Scientist: A tyrosine on a helix of aristolochene synthase sits among the loops of this nanobody, touched by both CDR1 and CDR3.

The target sequence is: MATFVANLGLSLFLAHLSKIVVPLSAVHTPVISYQPNLAYPVHNDAGVESPPPSPTGKADVPLASRFKVRCHPLEPEVTNQVNEYFLTHWPFKDDKAKKKFVGAGFSYVTCLYFPMAKDDRIQFACKLLTLLFLIDDLLEDMSFKDGSAYNEKLIPIARGDVLPDRKVPAEWIMYYLWESMRTHDRDLADGILEPTFTFMRAQTDKSRLTIKEMGPYLTYREKDVGKA

The starting nanobody is: QVQLQESGGGLVQAGGSLRLSCAASGNTPNIIIMGWYRQAPGKERELVAGINNYGVTDYADSVKGRFTISRDNAKNTVYLQMNSLKPEDTAVYYCAVAKLRFSSGDLLEEYWGQGTQVTVSS

Folding the sequences together gives this model.
Amino acid sequence: MATFVANLGLSLFLAHLSKIVVPLSAVHTPVISYQPNLAYPVHNDAGVESPPPSPTGKADVPLASRFKVRCHPLEPEVTNQVNEYFLTHWPFKDDKAKKKFVGAGFSYVTCLYFPMAKDDRIQFACKLLTLLFLIDDLLEDMSFKDGSAYNEKLIPIARGDVLPDRKVPAEWIMYYLWESMRTHDRDLADGILEPTFTFMRAQTDKSRLTIKEMGPYLTYREKDVGKA
Amino acid sequence: QVQLQESGGGLVQAGGSLRLSCAASGNTPNIIIMGWYRQAPGKERELVAGINNYGVTDYADSVKGRFTISRDNAKNTVYLQMNSLKPEDTAVYYCAVAKLRFSSGDLLEEYWGQGTQVTVSS
Repeated sequence: MATFVANLGLSLFLAHLSKIVVPLSAVHTPVISYQPNLAYPVHNDAGVESPPPSPTGKADVPLASRFKVRCHPLEPEVTNQVNEYFLTHWPFKDDKAKKKFVGAGFSYVTCLYFPMAKDDRIQFACKLLTLLFLIDDLLEDMSFKDGSAYNEKLIPIARGDVLPDRKVPAEWIMYYLWESMRTHDRDLADGILEPTFTFMRAQTDKSRLTIKEMGPYLTYREKDVGKA
Repeated sequence: QVQLQESGGGLVQAGGSLRLSCAASGNTPNIIIMGWYRQAPGKERELVAGINNYGVTDYADSVKGRFTISRDNAKNTVYLQMNSLKPEDTAVYYCAVAKLRFSSGDLLEEYWGQGTQVTVSS
């Protein structure tokens, strides 16, 4: 029950975000262009392909089953900018946490999910999703009650109704991201506001696994691409 | 790129008042928070008061009821009215602004004034 609600909440949030960042004309275009079976070695020959350095075999995949991976054209630039932003401002515990963050590839995965997003909006999507995942990591170390209180404090900050504590990165990153989105396009930013709060409330219920479930699925695809 | 001009500091007796002003000039579009910080010798810099574009304010507990922050959006100027001053309010007061930046992917720019001394004598 709780896991289903959390998975539905993430799916609904991503659908709302798609309407904000993707041109209306492209909303009717299939966005799925990445197939899991193309990202793994498909050598049923008893794993003969040892752990070769990552570039999976591609010549052995039948042409009929190969789809081109669609990724947002700005992915390299946006990934670098968003990673640098959070590496600078987010309070990672140590260098291991920073390497884990970079390896998770939240911006890369976001660019795979929204390959048709407008060029001037894809960075906002990457920052928003990255922030929500980083907050979920913090919530893992909290009780559900404390995590709910943490997220409920962030909600009026995202609205601009409460100023952030400059010493608390989650607060001022949330505040500045939302002010930036509203300044860029107020109507569209307002369109994702309540869906974001619905998602945040769901991540503190009994649903912490939902964000991690999305992350592992998307990270799984990235491992075959990102070792270059 | 944003210049901050502070004024209004000085020496005052306990129980007195001062009004600090800070005018922002230069590339001022997208300033979203203006505020005042202070730093006493040997102490960390602390927030005194902040105000956003919507008039929402925040105050340090130690100054609530005595200090009032306000802004004039047309002049890009922030004010700090400091009443019932105490010797503990003695510090260098810094004007600060937070500005949105859309290029290069860095959303946050902060600009700081050079500081103005406030000294409250007993």

Colleague: That is target Y176, numbering each chain sequentially rather than by an antibody scheme. All the structures and binding effects we discuss are computed, not measured. Each design is compared with the template, the best one so far.

Scientist: What does D106->K do in the binder's CDR3?

Colleague: It ranks far worse. The aspartate only grazes target Y85 and H89, and the lysine design cannot be placed reliably. Repulsion from nearby target K127 is possible, but there are no new contacts to check.

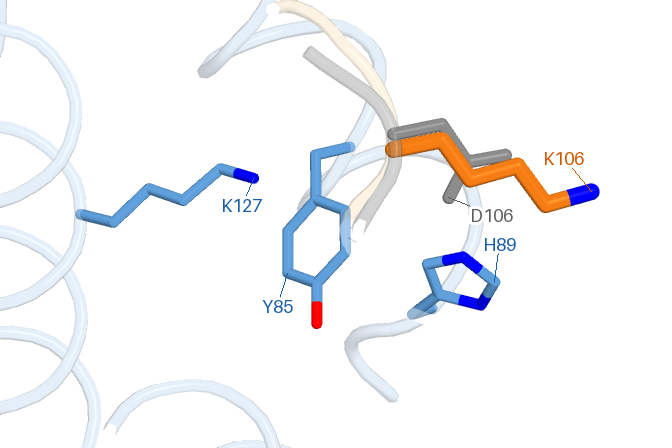
D106->K overlaid on the template's pose near Y85, H89 and K127, with the old side chain gray, the new one orange and target residues blue. Throughout, dashed lines are the polar contacts of just the one model drawn; only those that persist from model to model count as bonds in the text.

Scientist: And N52->D, in CDR2?

Colleague: That is a poorer predicted binder. N52 hydrogen-bonds to target Y175 and the backbone of G160, and rests against L163. The new pose is uncertain, but aspartate lacks the amide's hydrogen-bond donor, which this spot may need.

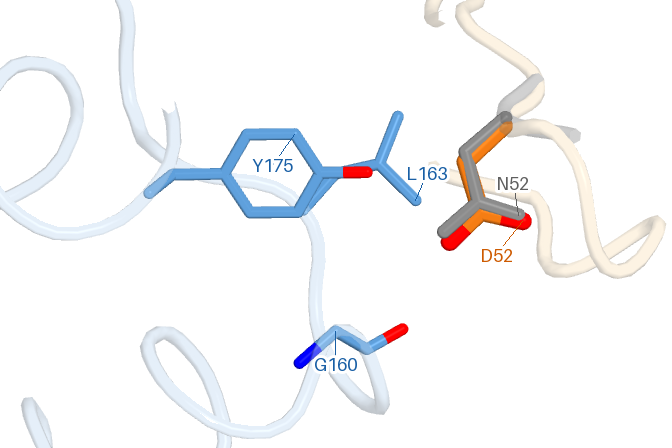
N52->D overlaid on the template's pose, with target G160, L163 and Y175.

Scientist: How about G105->L in CDR3?

Colleague: It ranks worse. The glycine backbone hydrogen-bonds to target K127, whereas leucine yields no dependable pose. A bulky, nonpolar side chain may be hard to accommodate here.

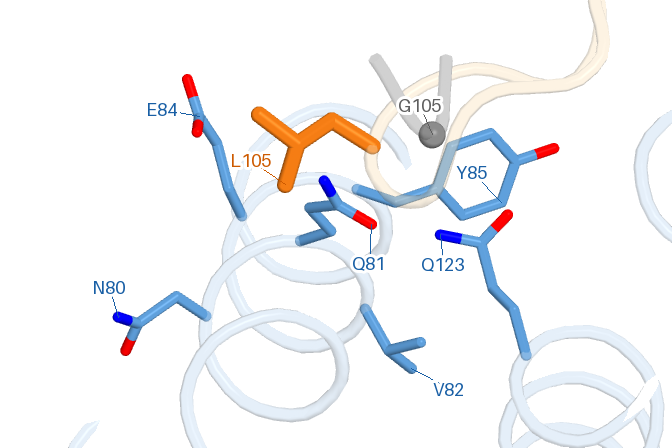
G105->L overlaid on the template's pose, near target Q81, Y85 and Q123.

Scientist: What comes of D58->N in CDR2?

Colleague: It ranks far better and becomes the template. Both side chains lie against target L163, and binder I33 gains a contact with target Y176. Those small changes hardly explain so large a gain. Shedding a negative charge near the target loop bearing D161 might contribute.

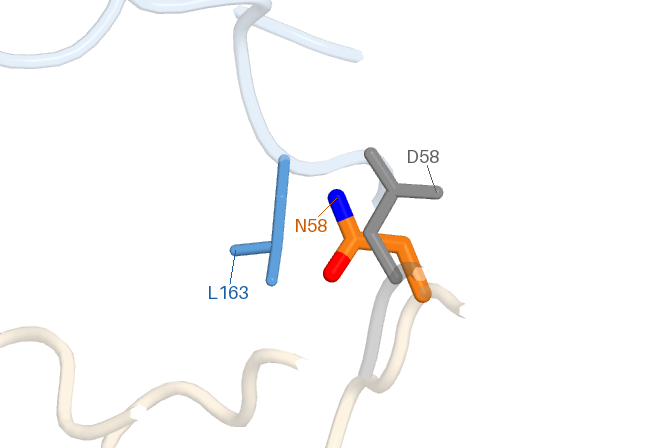
D58->N beside target L163.

Scientist: What about A98->I in CDR3?

Colleague: The design ranks worse. Either residue touches target Y176, so isoleucine adds bulk without finding another partner. I infer that the space beside the ring suits something small.

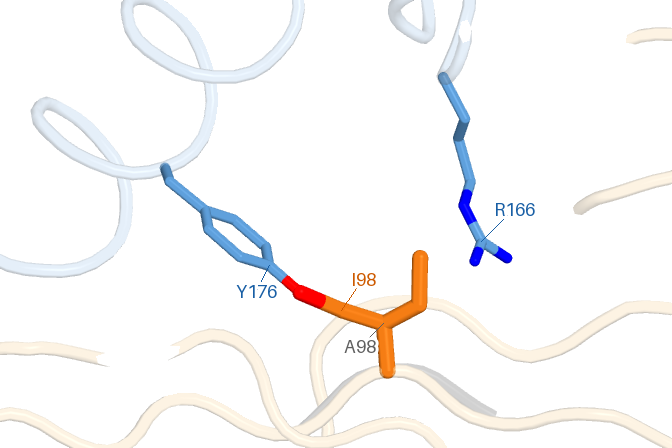
A98->I with target R166 and Y176.

Scientist: How does Y54->R fare in CDR2?

Colleague: It is a better predicted binder, and is carried forward. Tyrosine hydrogen-bonds to target E179; arginine forms a salt bridge with it and a hydrogen bond to the G160 backbone. These probably outweigh the like charge of nearby target R182. Meanwhile, binder I32 trades target Y176 for Y175, and binder V56 picks up L163.

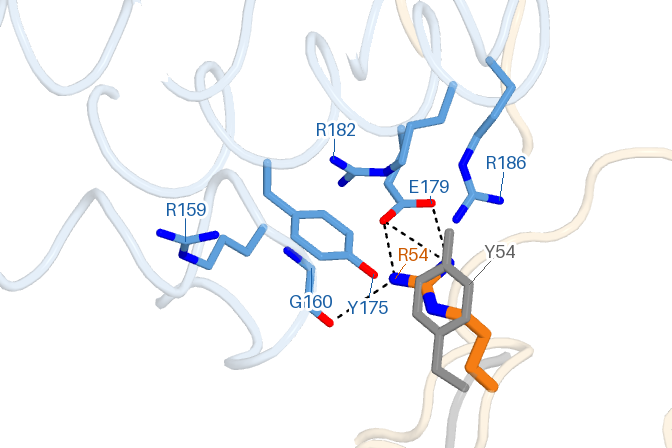
Y54->R among target G160, E179 and R182.

Scientist: And R54->H at that same position?

Colleague: It ranks worse, so arginine stays. Histidine loses both the salt bridge and the backbone hydrogen bond, and merely brushes target R186. Shorter and mostly neutral, it seems unable to engage E179 as tyrosine and arginine do.

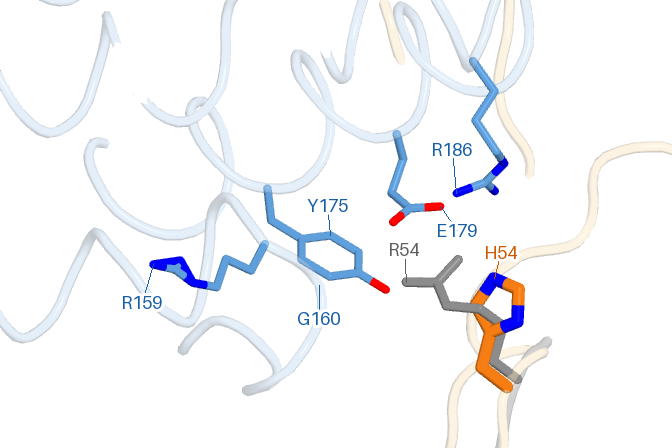
R54->H with target G160, E179 and R186.

Scientist: What happens with E110->K in CDR3?

Colleague: That makes a far poorer predicted binder. The glutamate has a salt bridge with target R166. Lysine still lies against that arginine, but attraction becomes repulsion, the likely cause of the drop. Binder L108 also loses its contact with target W172.

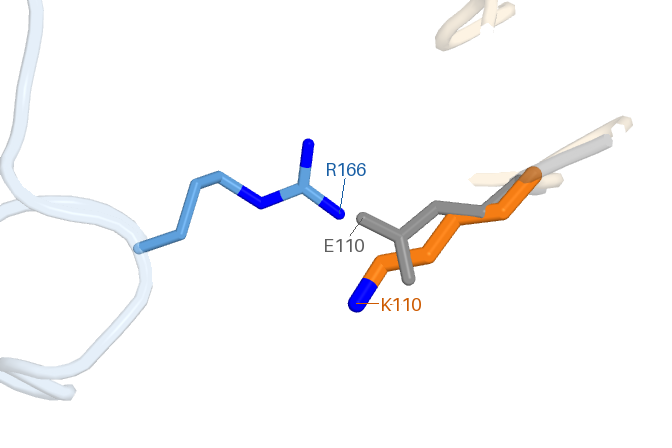
E110->K beside target R166.

Scientist: Take L107->F, also in CDR3. How does it compare?

Colleague: It ranks about the same, and the template keeps leucine. Phenylalanine retains target K127 and L177 but exchanges Y85 and Y176 for F124 and S180. This patch appears to accept either hydrophobic shape, with one set of contacts replacing another.

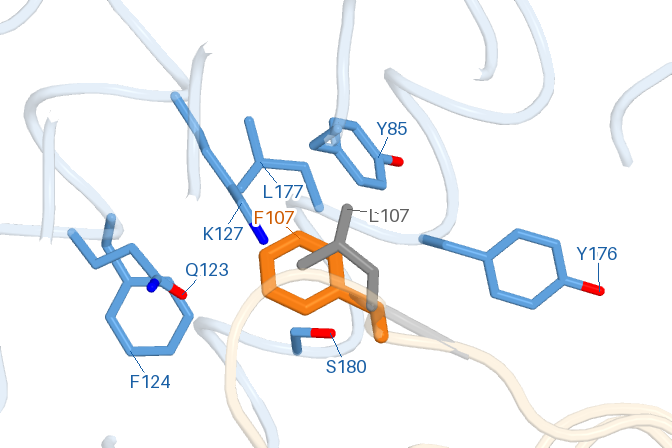
L107->F among target Y85, F124, K127, Y176, L177 and S180.

Scientist: And next door, D106->M?

Colleague: It ranks far worse. In this template, aspartate hydrogen-bonds to target H89. Methionine instead settles against target F124, K127, L177 and S180, while binder L107 loses Y85 and Y176. It may compete with its neighbor for that surface and disturb the loop. Together with the lysine result, this suggests a preference for a short, acidic residue.

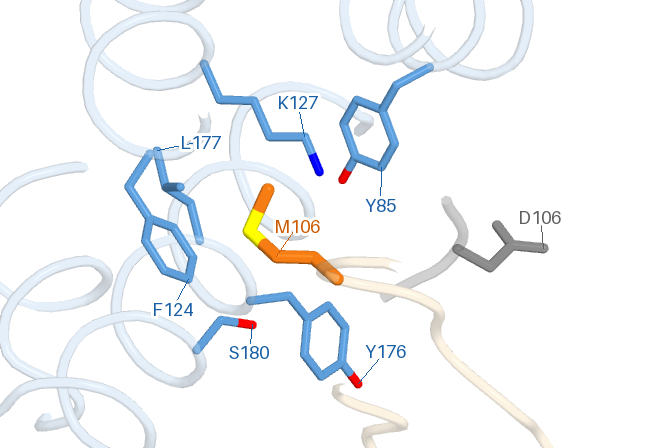
D106->M with the old binder overlaid on the new pose, near target F124, K127, L177 and S180.

Scientist: What does L100->F do in that loop?

Colleague: It is a poorer predicted binder. Leucine touches target E179, S180 and T183, and phenylalanine swaps T183 for Y176. Binder L107 again loses Y85 and Y176, and binder D106 shifts its hydrogen bond from H89 to S180. The larger ring may gain its place at the rest of the loop's expense.

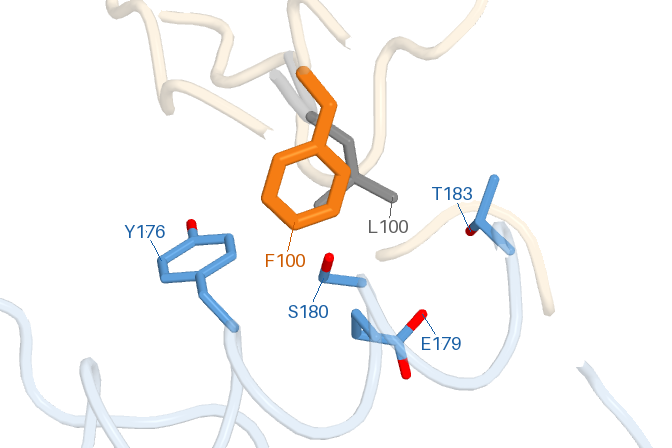
L100->F with target Y176, E179, S180 and T183.

Scientist: How about L108->H, further along CDR3?

Colleague: This design ranks better and becomes the template. Histidine keeps leucine's partners, target W172 and Y176, and its flat, polar ring may suit those aromatics. Binder I32 regains Y176, and framework residues Y37 and W112 now meet target R166, so the benefit could be indirect. Binder D106 loses its hydrogen bond to H89, which suggests that bond alone does not explain the preference for aspartate.

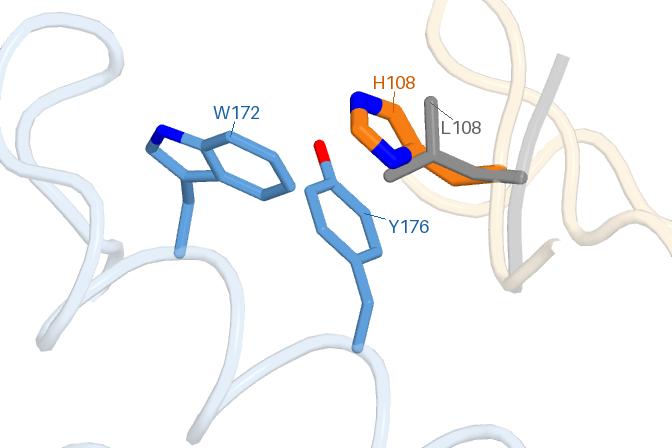
L108->H beside target W172 and Y176.

Scientist: Over in CDR1, what of I33->F?

Colleague: The ranking hardly moves, so isoleucine remains. It lies against target Y175 and Y176, whereas phenylalanine contacts L163, and binder W112 loses R166. The new hydrophobic contact may roughly make up for the old ones.

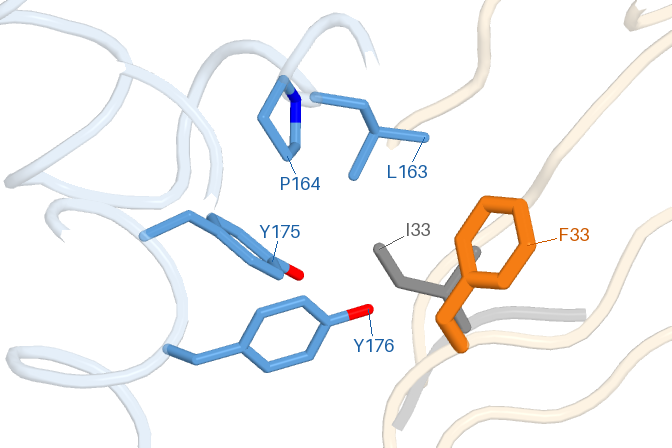
I33->F with target L163, P164, Y175 and Y176.

Scientist: And V56->H in CDR2?

Colleague: It is a comparable predicted binder, and is not adopted. Valine touches target D161 and L163; histidine gives up L163 but hydrogen-bonds to the D161 backbone. Binder R54 also switches its backbone partner from target G160 to R159. These exchanges seem to cancel.

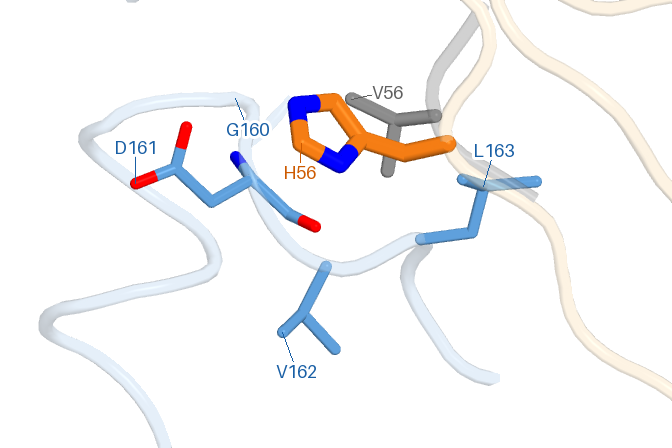
V56->H along target G160, D161, V162 and L163.

Scientist: Back in CDR3, how does G105->D rank?

Colleague: About level with the template, which keeps glycine. The backbone hydrogen bond to target K127 goes, and aspartate only skims Q81, Y85 and K127, while binder D106 recovers its bond to H89. So glycine does not look essential. Leucine's earlier result may reflect its greasy bulk, though that substitution is on a different template.

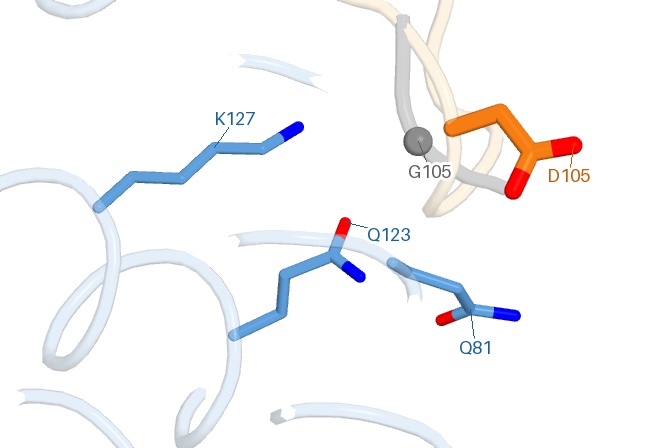
G105->D near target Q81, Q123 and K127.

Scientist: What about N30->S in CDR1?

Colleague: Predicted binding is essentially unchanged, and asparagine stays. It has only a glancing contact with target T183, and serine has no consistent partner, as one might expect at the interface's edge.

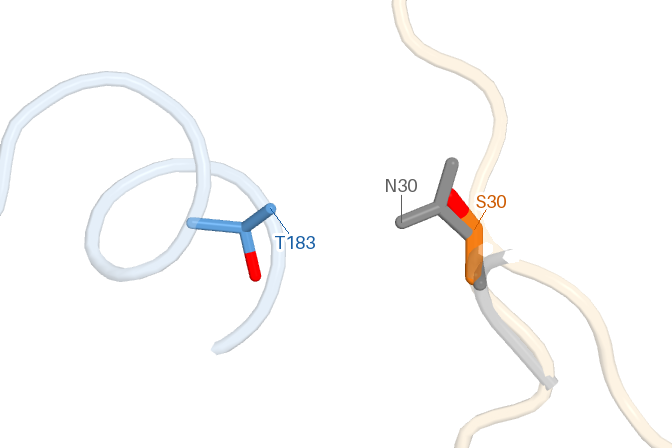
N30->S near target T183.

Scientist: And T57->D in CDR2?

Colleague: It ranks much the same, leaving the template as it is. Both residues scarcely reach target L163, so the added charge probably sits where it matters little.

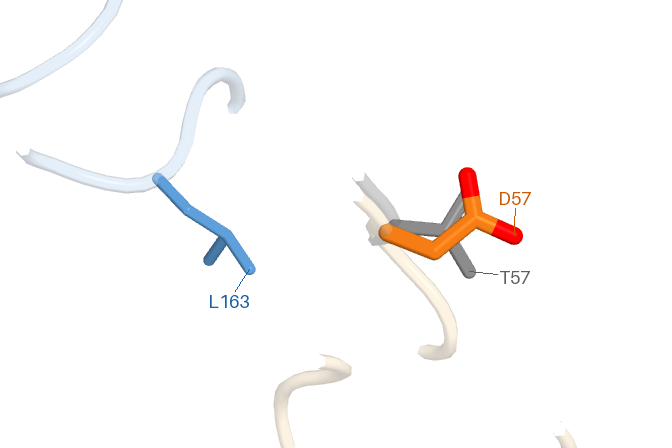
T57->D near target L163.

Scientist: Which design comes out best overall?

Colleague: The one carrying Y54->R + D58->N + L108->H. It ranks far better than the starting nanobody, with a confidently predicted interface.

Its sequence is: QVQLQESGGGLVQAGGSLRLSCAASGNTPNIIIMGWYRQAPGKERELVAGINNRGVTNYADSVKGRFTISRDNAKNTVYLQMNSLKPEDTAVYYCAVAKLRFSSGDLHEEYWGQGTQVTVSS

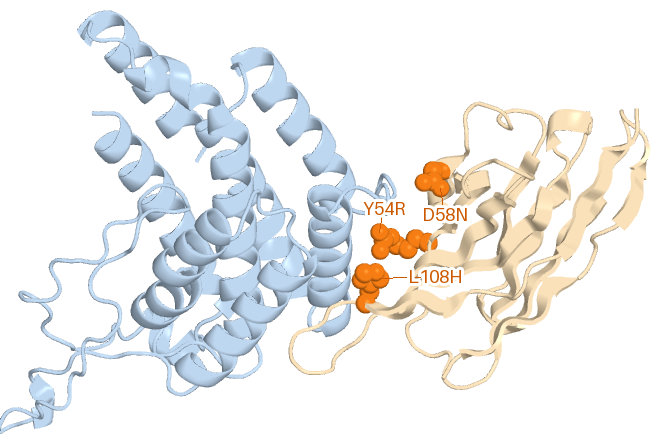
The whole final complex, with the target pale blue, the binder pale orange and the side chains of R54, N58 and H108 as orange spheres.

Scientist: So what does this target want from a binder?

Colleague: The predictions favor close packing around target Y176, supplied by binder I32, I33, a small A98, a hydrophobic L107 and the ring of H108, which also meets target W172. Complementary charges flank that center: a long, positive side chain at binder position 54 for target E179, and a negative one at 110 for target R166. By the target loop bearing L163, neutral amides are favored over aspartate at binder positions 52 and 58, while 106 does best as aspartate.

The substitutions to avoid, on these predictions, are charge reversal at binder positions 106 and 110, methionine at 106, histidine at 54, and added hydrophobic bulk at 98, 100 and 105. Positions 30, 33, 56, 57 and 107 each tolerate the one alternative tried, as 105 tolerates aspartate, without a clear gain.